# A nanobody against the cold shock protein CspA8

Target sequence: MTTGTVKWFNSTKGFGFIAPDDGSADVFVHISAVERAGMNSIVEGQKLGFELERDNKSGKMSAGQLRAA

Starting nanobody sequence: QVQLQESGGGLVAAGGSLRLSCAASGNVDNIVVTGWYRQAPGKERELVASIEFNGATFYADSVKGRFTISRDNAKNTVYLAMASLKPEDTAVYYCAALVQRSNSPYISEKDLVMYWGQGTQVTVSS

Computed backbone of the complex, before any changes:
Amino acid sequence: MTTGTVKWFNSTKGFGFIAPDDGSADVFVHISAVERAGMNSIVEGQKLGFELERDNKSGKMSAGQLRAA
Amino acid sequence: QVQLQESGGGLVAAGGSLRLSCAASGNVDNIVVTGWYRQAPGKERELVASIEFNGATFYADSVKGRFTISRDNAKNTVYLAMASLKPEDTAVYYCAALVQRSNSPYISEKDLVMYWGQGTQVTVSS
């Protein structure tokens, strides 16, 4: 499990970015991943755990399996 | 660049159904998310439903169980099937696509652009 801090999240547009604690590149997070985690929303500054997931078809990376940290 | 063309709006009686279409053209391979938004008179635009590059979907609480988003990749078209329509669903519905302007597998904030359609009116009469 990777941990990070929500850099920003725009609930109107339905996406945002997580800054990983290890200093690696910011990770895209979509509102669908927030909902799958059973969360209402996420907000700037919120600490959470996540997995960096790769879509085999497109190769694109996003945050999934969000958890309270 | 991505161009979006909505269709399927109109006037319908309460309890009725409509299906909106959003046809995308241009560099469609870099679409990260396609979503439907709506704006009623005097209200702010709100996300209604979206579908991600990986097929994951999201629905606003106000439309869960009544609206279904789907995608036909062969036609580069995203649909919003709307059932059990209520007068409160009356709004201009906009298709939007979040597009990454690079081929990197790492989605970068600086490379994201959001494209909008012109909107299609949905009016639900009581």

The target was CspA8, a cold shock family protein from Rhizobiaceae. The site centered on strands bearing Trp8, Phe15, Phe17, Phe28 and His30. Around them lay Lys7, a loop carrying Lys13, a helical stretch with Ile31, Ser32 and Glu35, and the segment from Asp55 to Ser62.

Every structure and binding outcome described here was computed, not measured. Residues are numbered sequentially along each chain, rather than by an antibody scheme. All mutations were in the nanobody, and each trial was compared with the working design, the best one so far.

## 1. Phenylalanine 58 to threonine, tyrosine 106 to aspartate

Phe58 in CDR2 lay against target Ile31, Ser32 and Glu35, and Tyr106 in CDR3 against target Met61. Replacing both was predicted to destabilize the complex greatly. Thr58 hydrogen-bonded to the Ser32 backbone, but Asp106 hardly reached Met61, and nanobody Lys64 lost its salt bridge to Glu35. Losing either ring could have been responsible.

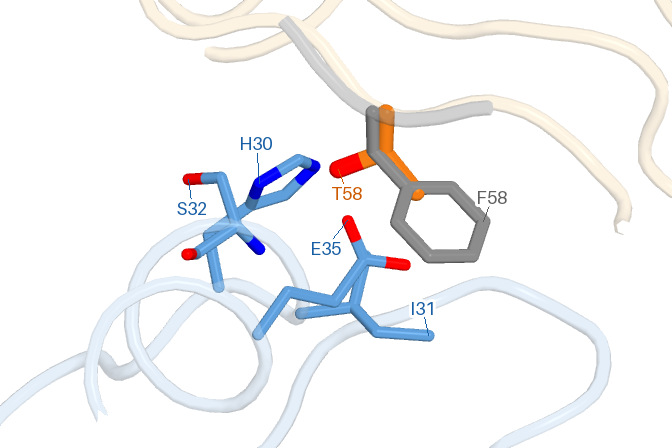
Phenylalanine 58 to threonine near target His30, Ile31, Ser32 and Glu35, with the old side chain gray, the new one orange and the target blue. Only one of the repeated predictions is pictured each time, with dashes for its possible hydrogen bonds; a bond that most other predictions lack is treated as absent in the text.

## 2. Phenylalanine 58 to tyrosine

This mutation added a hydroxyl to the ring resting on target Ile31, Ser32 and Glu35. It was predicted to be tolerated, without improving on the working design. Tyr58 kept all three partners, suggesting that the hydroxyl added little.

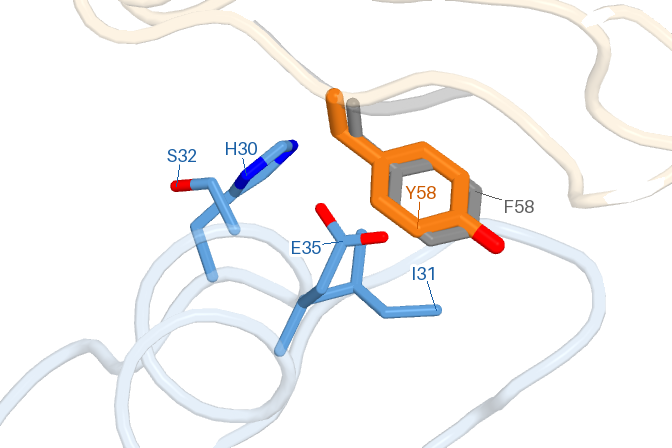
Phenylalanine 58 to tyrosine beside target His30, Ile31, Ser32 and Glu35.

## 3. Isoleucine 107 to proline

Ile107 in CDR3 contacted target Phe28 and Lys60. With proline there, predicted affinity decreased. Pro107 reached only Phe28, and its compact, rigid ring probably filled the space less well.

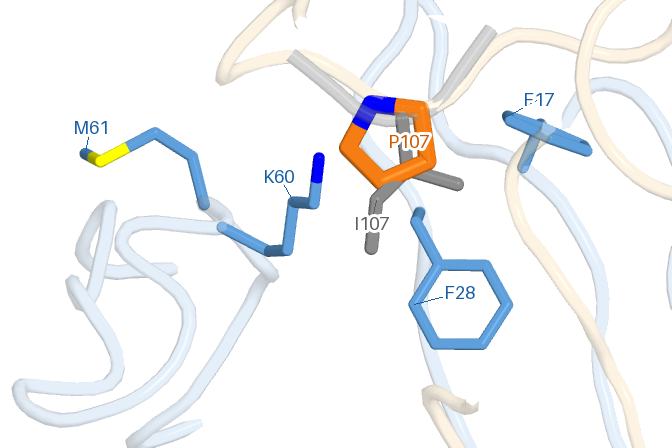
Isoleucine 107 to proline among target Phe17, Phe28, Lys60 and Met61.

## 4. Proline 105 to leucine, isoleucine 107 to leucine

Pro105 in CDR3 shared a backbone hydrogen bond with target Met61, while Ile107 touched target Phe28 and Lys60. The double mutant was a poorer predicted binder. All these contacts survived, and Leu105 added one with target Gly59, so they did not explain the decline.

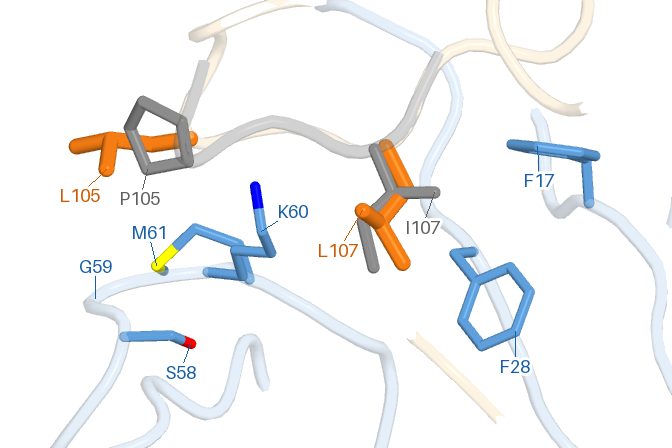
Leucine substitutions at 105 and 107, with target Phe17, Phe28 and Ser58 through Met61.

## 5. Aspartate 29 to phenylalanine, phenylalanine 58 to leucine

Asp29 in CDR1 grazed target Lys60, and Phe58 covered target Ile31, Ser32 and Glu35. Together the mutations were computed to be highly unfavorable. Phe29 found no stable partner, Leu58 kept the old ring's neighbors, and nanobody Ser50 lost its hydrogen bond to target His30. Leucine may have covered the helix less well, but neither mutation was tested alone.

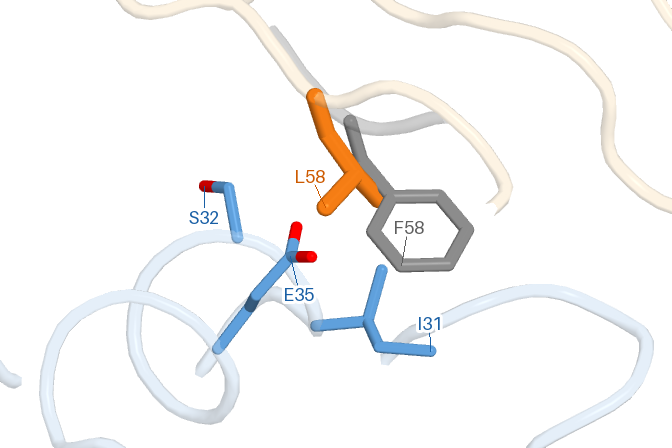
Phenylalanine 58 to leucine beside target Ile31, Ser32 and Glu35.

## 6. Isoleucine 107 to glycine

Glycine removed the side chain that met target Phe28 and Lys60. This was predicted to be damaging. Gly107 only brushed target Phe17 and Asp26, although nanobody Val32 and Val33 picked up contacts with Lys60 and Phe28, respectively. Apparently these could not replace isoleucine's nonpolar bulk.

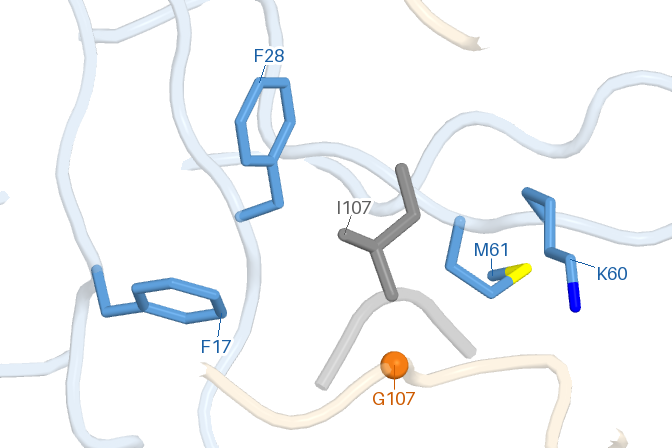
Isoleucine 107 to glycine among target Phe17, Phe28, Lys60 and Met61.

## 7. Glutamate 52 to arginine

Glu52 in CDR2 leaned on target His30 and hydrogen-bonded to target Ser32. Reversing its charge left predicted affinity about the same. Arg52 stayed against His30 and bonded to target Ser62 instead, while nanobody Phe53 shifted to target Lys57 and Ser58. The sign of the charge seemed to matter little.

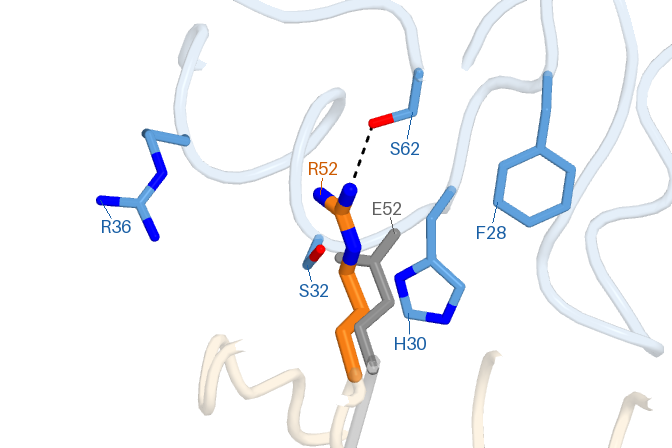
Glutamate 52 to arginine with target Phe28, His30, Ser32, Arg36 and Ser62.

## 8. Phenylalanine 58 to tyrosine, serine 108 to arginine

Phe58 rested on target Ile31, Ser32 and Glu35, while Ser108 in CDR3 scarcely touched target Phe17. The pair was predicted to stabilize the complex greatly and became the working design.

Tyr58 kept the same partners, and Arg108 also hardly met Phe17. Elsewhere, nanobody Val33, Leu47 and Phe53 gained contacts with target Phe28, Ile31 and Ser62, respectively. Nanobody Glu52 lost its bond to Ser32, and Leu112 left Phe28. Since Tyr58 alone had been neutral, arginine probably drove the gain, though its own contacts did not show how.

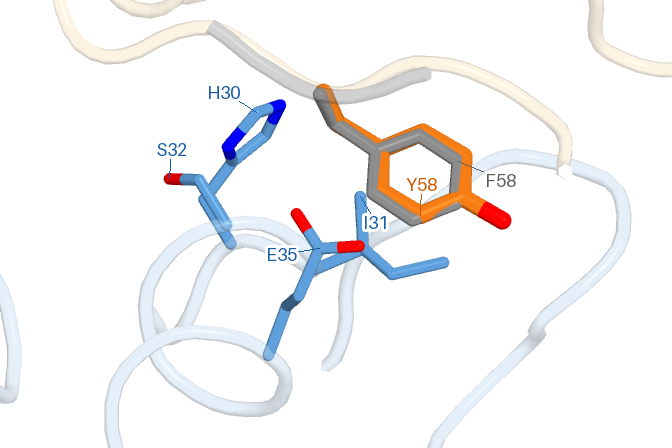
Phenylalanine 58 to tyrosine next to target His30, Ile31, Ser32 and Glu35.

## 9. Arginine 108 to threonine

Arg108 had only marginal contact with target Phe17. The threonine variant was a poorer predicted binder. Thr108 was equally peripheral, but several earlier shifts reversed, including the contact of nanobody Val33 with target Phe28. Arginine may therefore have influenced how the nanobody was seated.

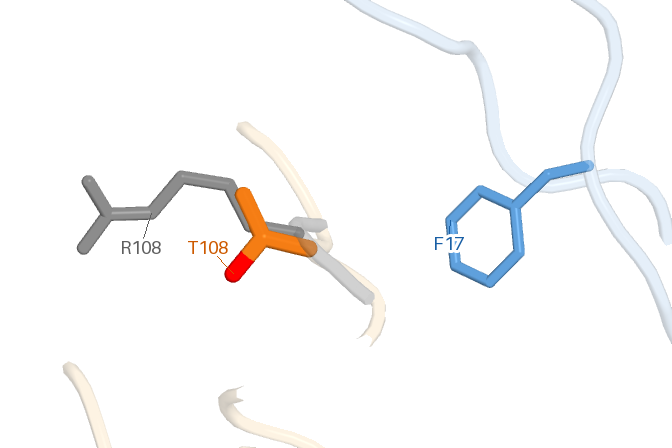
Arginine 108 to threonine near target Phe17.

## 10. Valine 32 to methionine, glutamate 109 to isoleucine

Val32 in CDR1 touched target Phe28. Glu109 in CDR3 formed a salt bridge with target Lys7, hydrogen-bonded to target Trp8 and lay against that ring and Phe17, though near the like charge of target Asp26. Predicted affinity decreased sharply with the two mutations. Met32 retained Phe28 and Ile109 retained both rings, but the salt bridge and hydrogen bond vanished. That loss was a plausible cause, although methionine may have contributed.

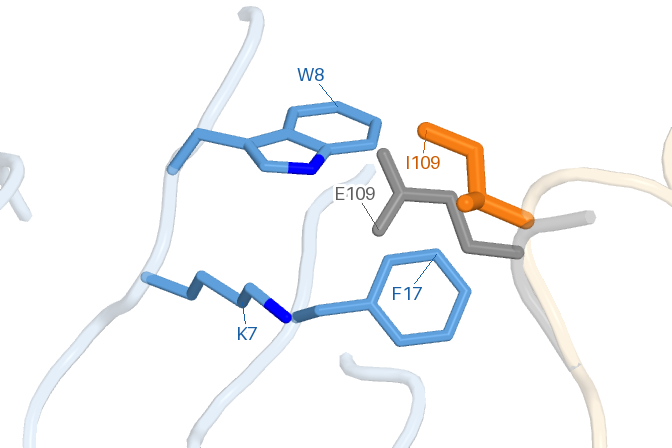
Glutamate 109 to isoleucine with target Lys7, Trp8 and Phe17.

## 11. Asparagine 30 to glutamine, valine 32 to lysine

In CDR1, Asn30 skimmed target Lys60 and Val32 met target Phe28. The combination was predicted to be severely damaging. Gln30 had no lasting partner, and although Lys32 still reached Phe28, nanobody Val33 lost that ring and Ser50 lost its bond to target His30. A charge beside the aromatic surface may have been costly, but its effect was not isolated.

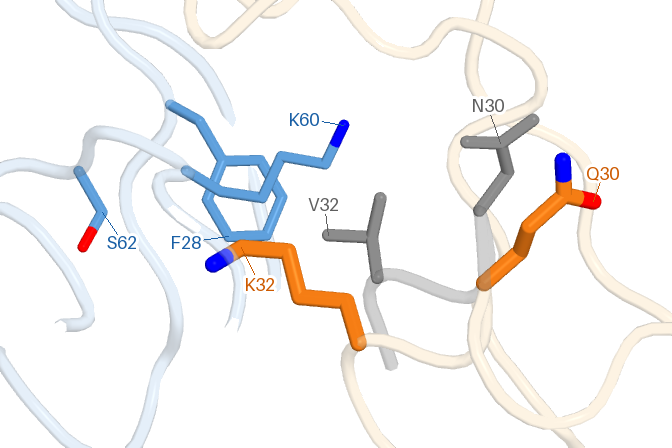
Asparagine 30 to glutamine and valine 32 to lysine, with target Phe28, Lys60 and Ser62.

## 12. Glutamate 52 to leucine

In the working design, Glu52 lay against target His30 without its earlier hydrogen bond. Leucine was computed to be favorable and was carried forward. Leu52 contacted both His30 and target Phe28. A nonpolar side chain probably suited these rings better than glutamate or arginine, whose charges are costly to shield from water.

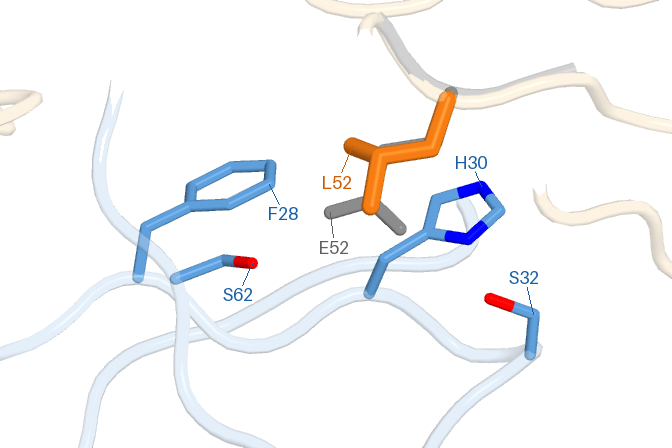
Glutamate 52 to leucine with target Phe28, His30, Ser32 and Ser62.

## 13. Tyrosine 58 to arginine

Tyr58 spanned target Ile31, Ser32 and Glu35. Arginine in its place was predicted to destabilize the complex. Arg58 kept those neighbors and even formed a salt bridge with Glu35. The ion pair apparently could not compensate for losing an aromatic face against the helix.

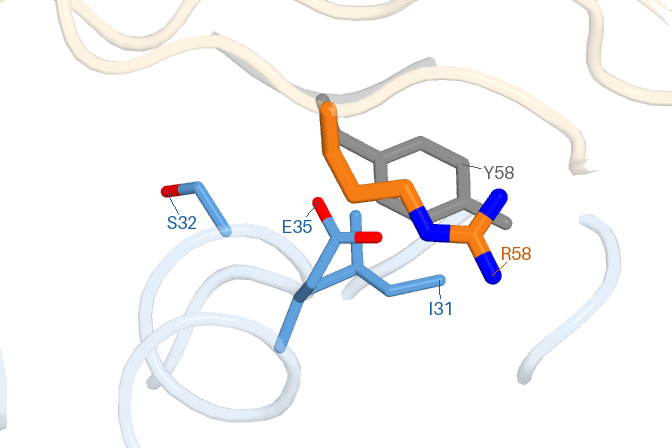
Tyrosine 58 to arginine beside target Ile31, Ser32 and Glu35.

## 14. Phenylalanine 53 to tyrosine

Phe53 in CDR2 sat against target Asp55, Lys60 and Ser62. Tyrosine was computed to be neutral and was not adopted. Tyr53 hydrogen-bonded to the side chain and backbone of Ser62, while nanobody Asp29 lost a backbone hydrogen bond with Lys60. The new bonds may merely have replaced bonds to water.

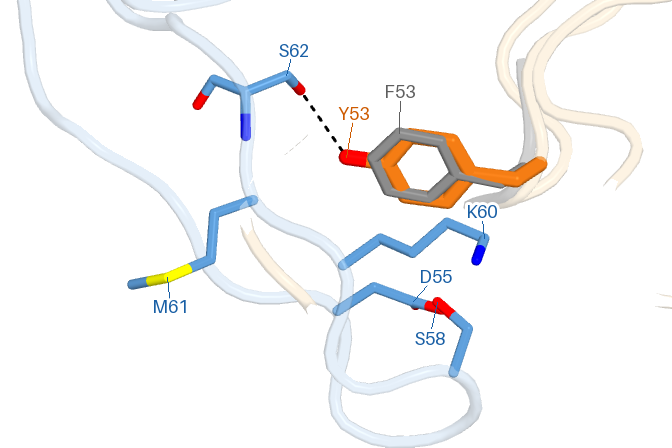
Phenylalanine 53 to tyrosine with target Asp55, Ser58, Lys60, Met61 and Ser62.

## 15. Tyrosine 58 to arginine, isoleucine 107 to arginine

Tyr58 covered target Ile31, Ser32 and Glu35, and Ile107 rested on target Phe28. The double mutant was a much poorer predicted binder. Arg58 again paired with Glu35, while Arg107 gave up Phe28 for a backbone hydrogen bond with target Lys7, and nanobody Tyr106 left target Met61. The decline exceeded that for Arg58 alone, suggesting a further cost from losing nonpolar contact at 107.

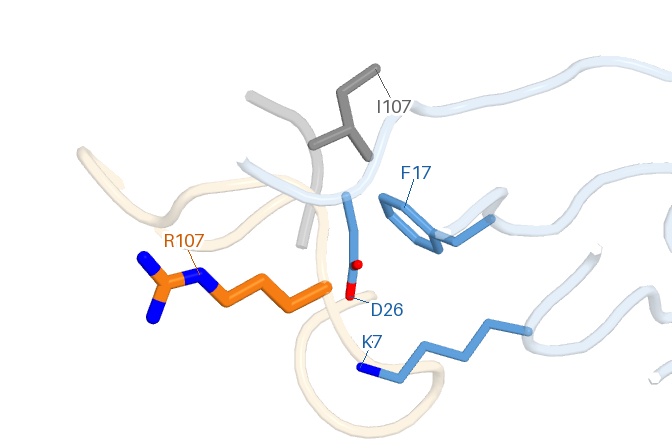
Isoleucine 107 to arginine near target Lys7, Phe17 and Asp26, with the old nanobody overlaid on the new pose.

## 16. Aspartate 29 to threonine, proline 105 to leucine

Asp29 and Pro105 made backbone hydrogen bonds with target Lys60 and Met61, respectively. Predicted affinity was essentially unchanged by the pair, and the working design stood. Thr29 had no consistent partner, whereas Leu105 preserved the Met61 bond and touched target Gly59. Unless the two effects canceled, this pointed to Leu107 as the liability in trial 4.

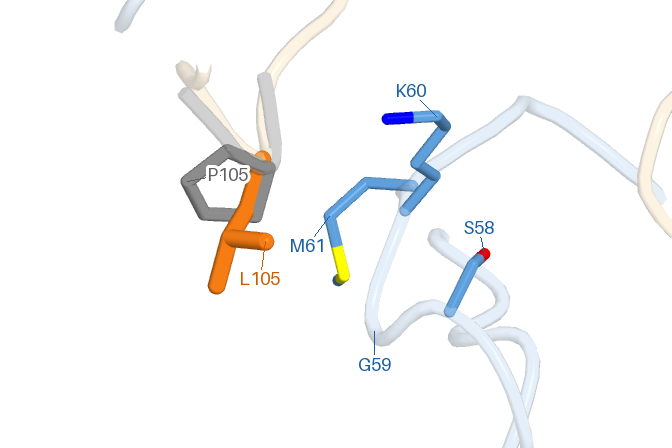
Proline 105 to leucine with target Ser58, Gly59, Lys60 and Met61.

## 17. Tyrosine 106 to phenylalanine

Tyr106 lay against target Met61. Removing its hydroxyl was predicted to be tolerated but brought no gain. Phe106 held the same contact, so the ring seemed sufficient for meeting methionine.

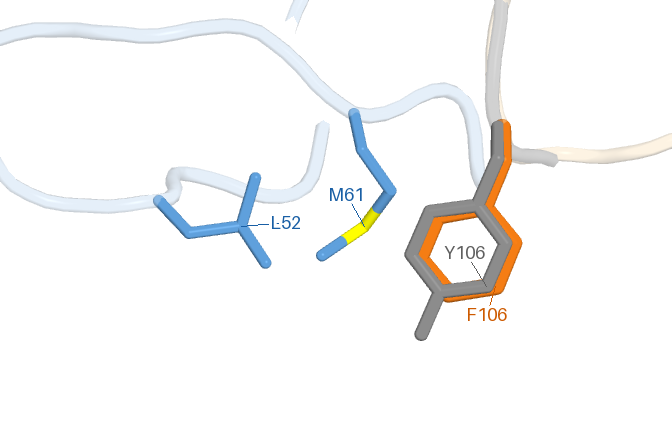
Tyrosine 106 to phenylalanine with target Leu52 and Met61.

## 18. Aspartate 29 to asparagine

Asp29 made a backbone hydrogen bond with target Lys60. The asparagine variant was an equivalent predicted binder and was not retained. Asn29 kept the bond, suggesting that the negative charge was dispensable.

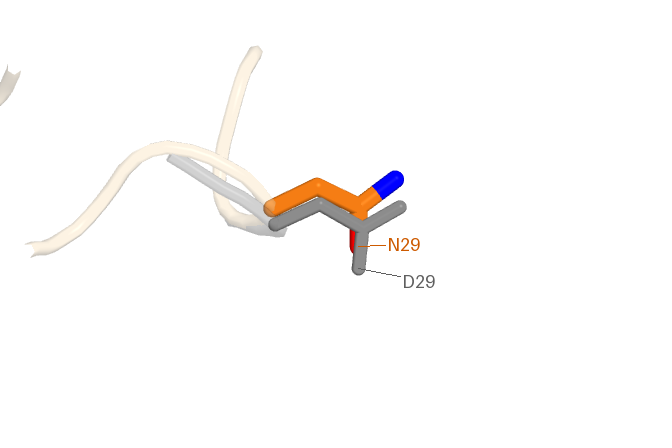
Aspartate 29 to asparagine, with no target residue close enough to be drawn.

## 19. Leucine 98 to phenylalanine

Leu98 in CDR3 contacted target Phe15 and Phe28. Phenylalanine was computed to make little difference and was not kept. Phe98 held Phe15 but exchanged Phe28 for target Lys13, while nanobody Tyr37 gained contacts with target Thr12. The larger ring appeared to redistribute the packing without improving it.

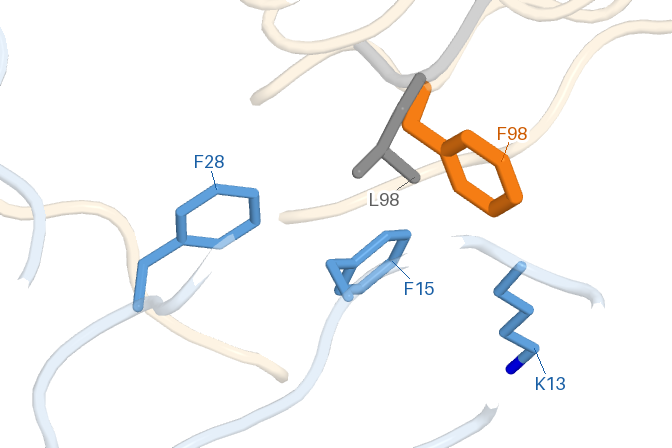
Leucine 98 to phenylalanine with target Lys13, Phe15 and Phe28.

## The final design

The best design came from trial 12 and carried Leu52, Tyr58 and Arg108. It was a far better predicted binder than the starting nanobody, and its interface was modelled with confidence.

Final nanobody sequence: QVQLQESGGGLVAAGGSLRLSCAASGNVDNIVVTGWYRQAPGKERELVASILFNGATYYADSVKGRFTISRDNAKNTVYLAMASLKPEDTAVYYCAALVQRSNSPYIREKDLVMYWGQGTQVTVSS

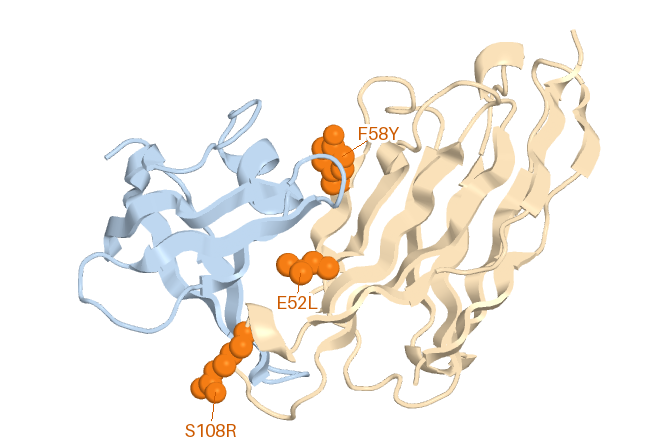
The final complex, with the target pale blue, the nanobody pale orange and the side chains that differ from the start as orange spheres.

## What the target wants from a binder

The predictions favored nonpolar cover for the target's Phe15, Phe17, Phe28 and His30, supplied by nanobody Val32, Val33, Leu52, Leu98, Ile107 and Leu112. Leucine surpassed glutamate at 52, and no replacement matched isoleucine at 107. Either phenylalanine or tyrosine suited nanobody position 58 against the helix, 53 near target Lys60 and 106 against target Met61.

Around this core, the favored designs kept Glu109 paired with target Lys7 and Trp8, Ser50 bonded to target His30, Lys64 paired with target Glu35, and the backbone of 105 bonded to target Met61. Arginine was preferred at 108 despite little direct contact.

The predictions argued against shrinking or charging position 107 and against trading the ring at 58 for a salt bridge. Less certainly, since the mutations came in pairs, they disfavored lysine at 32, aspartate at 106 and removal of the carboxylate at 109.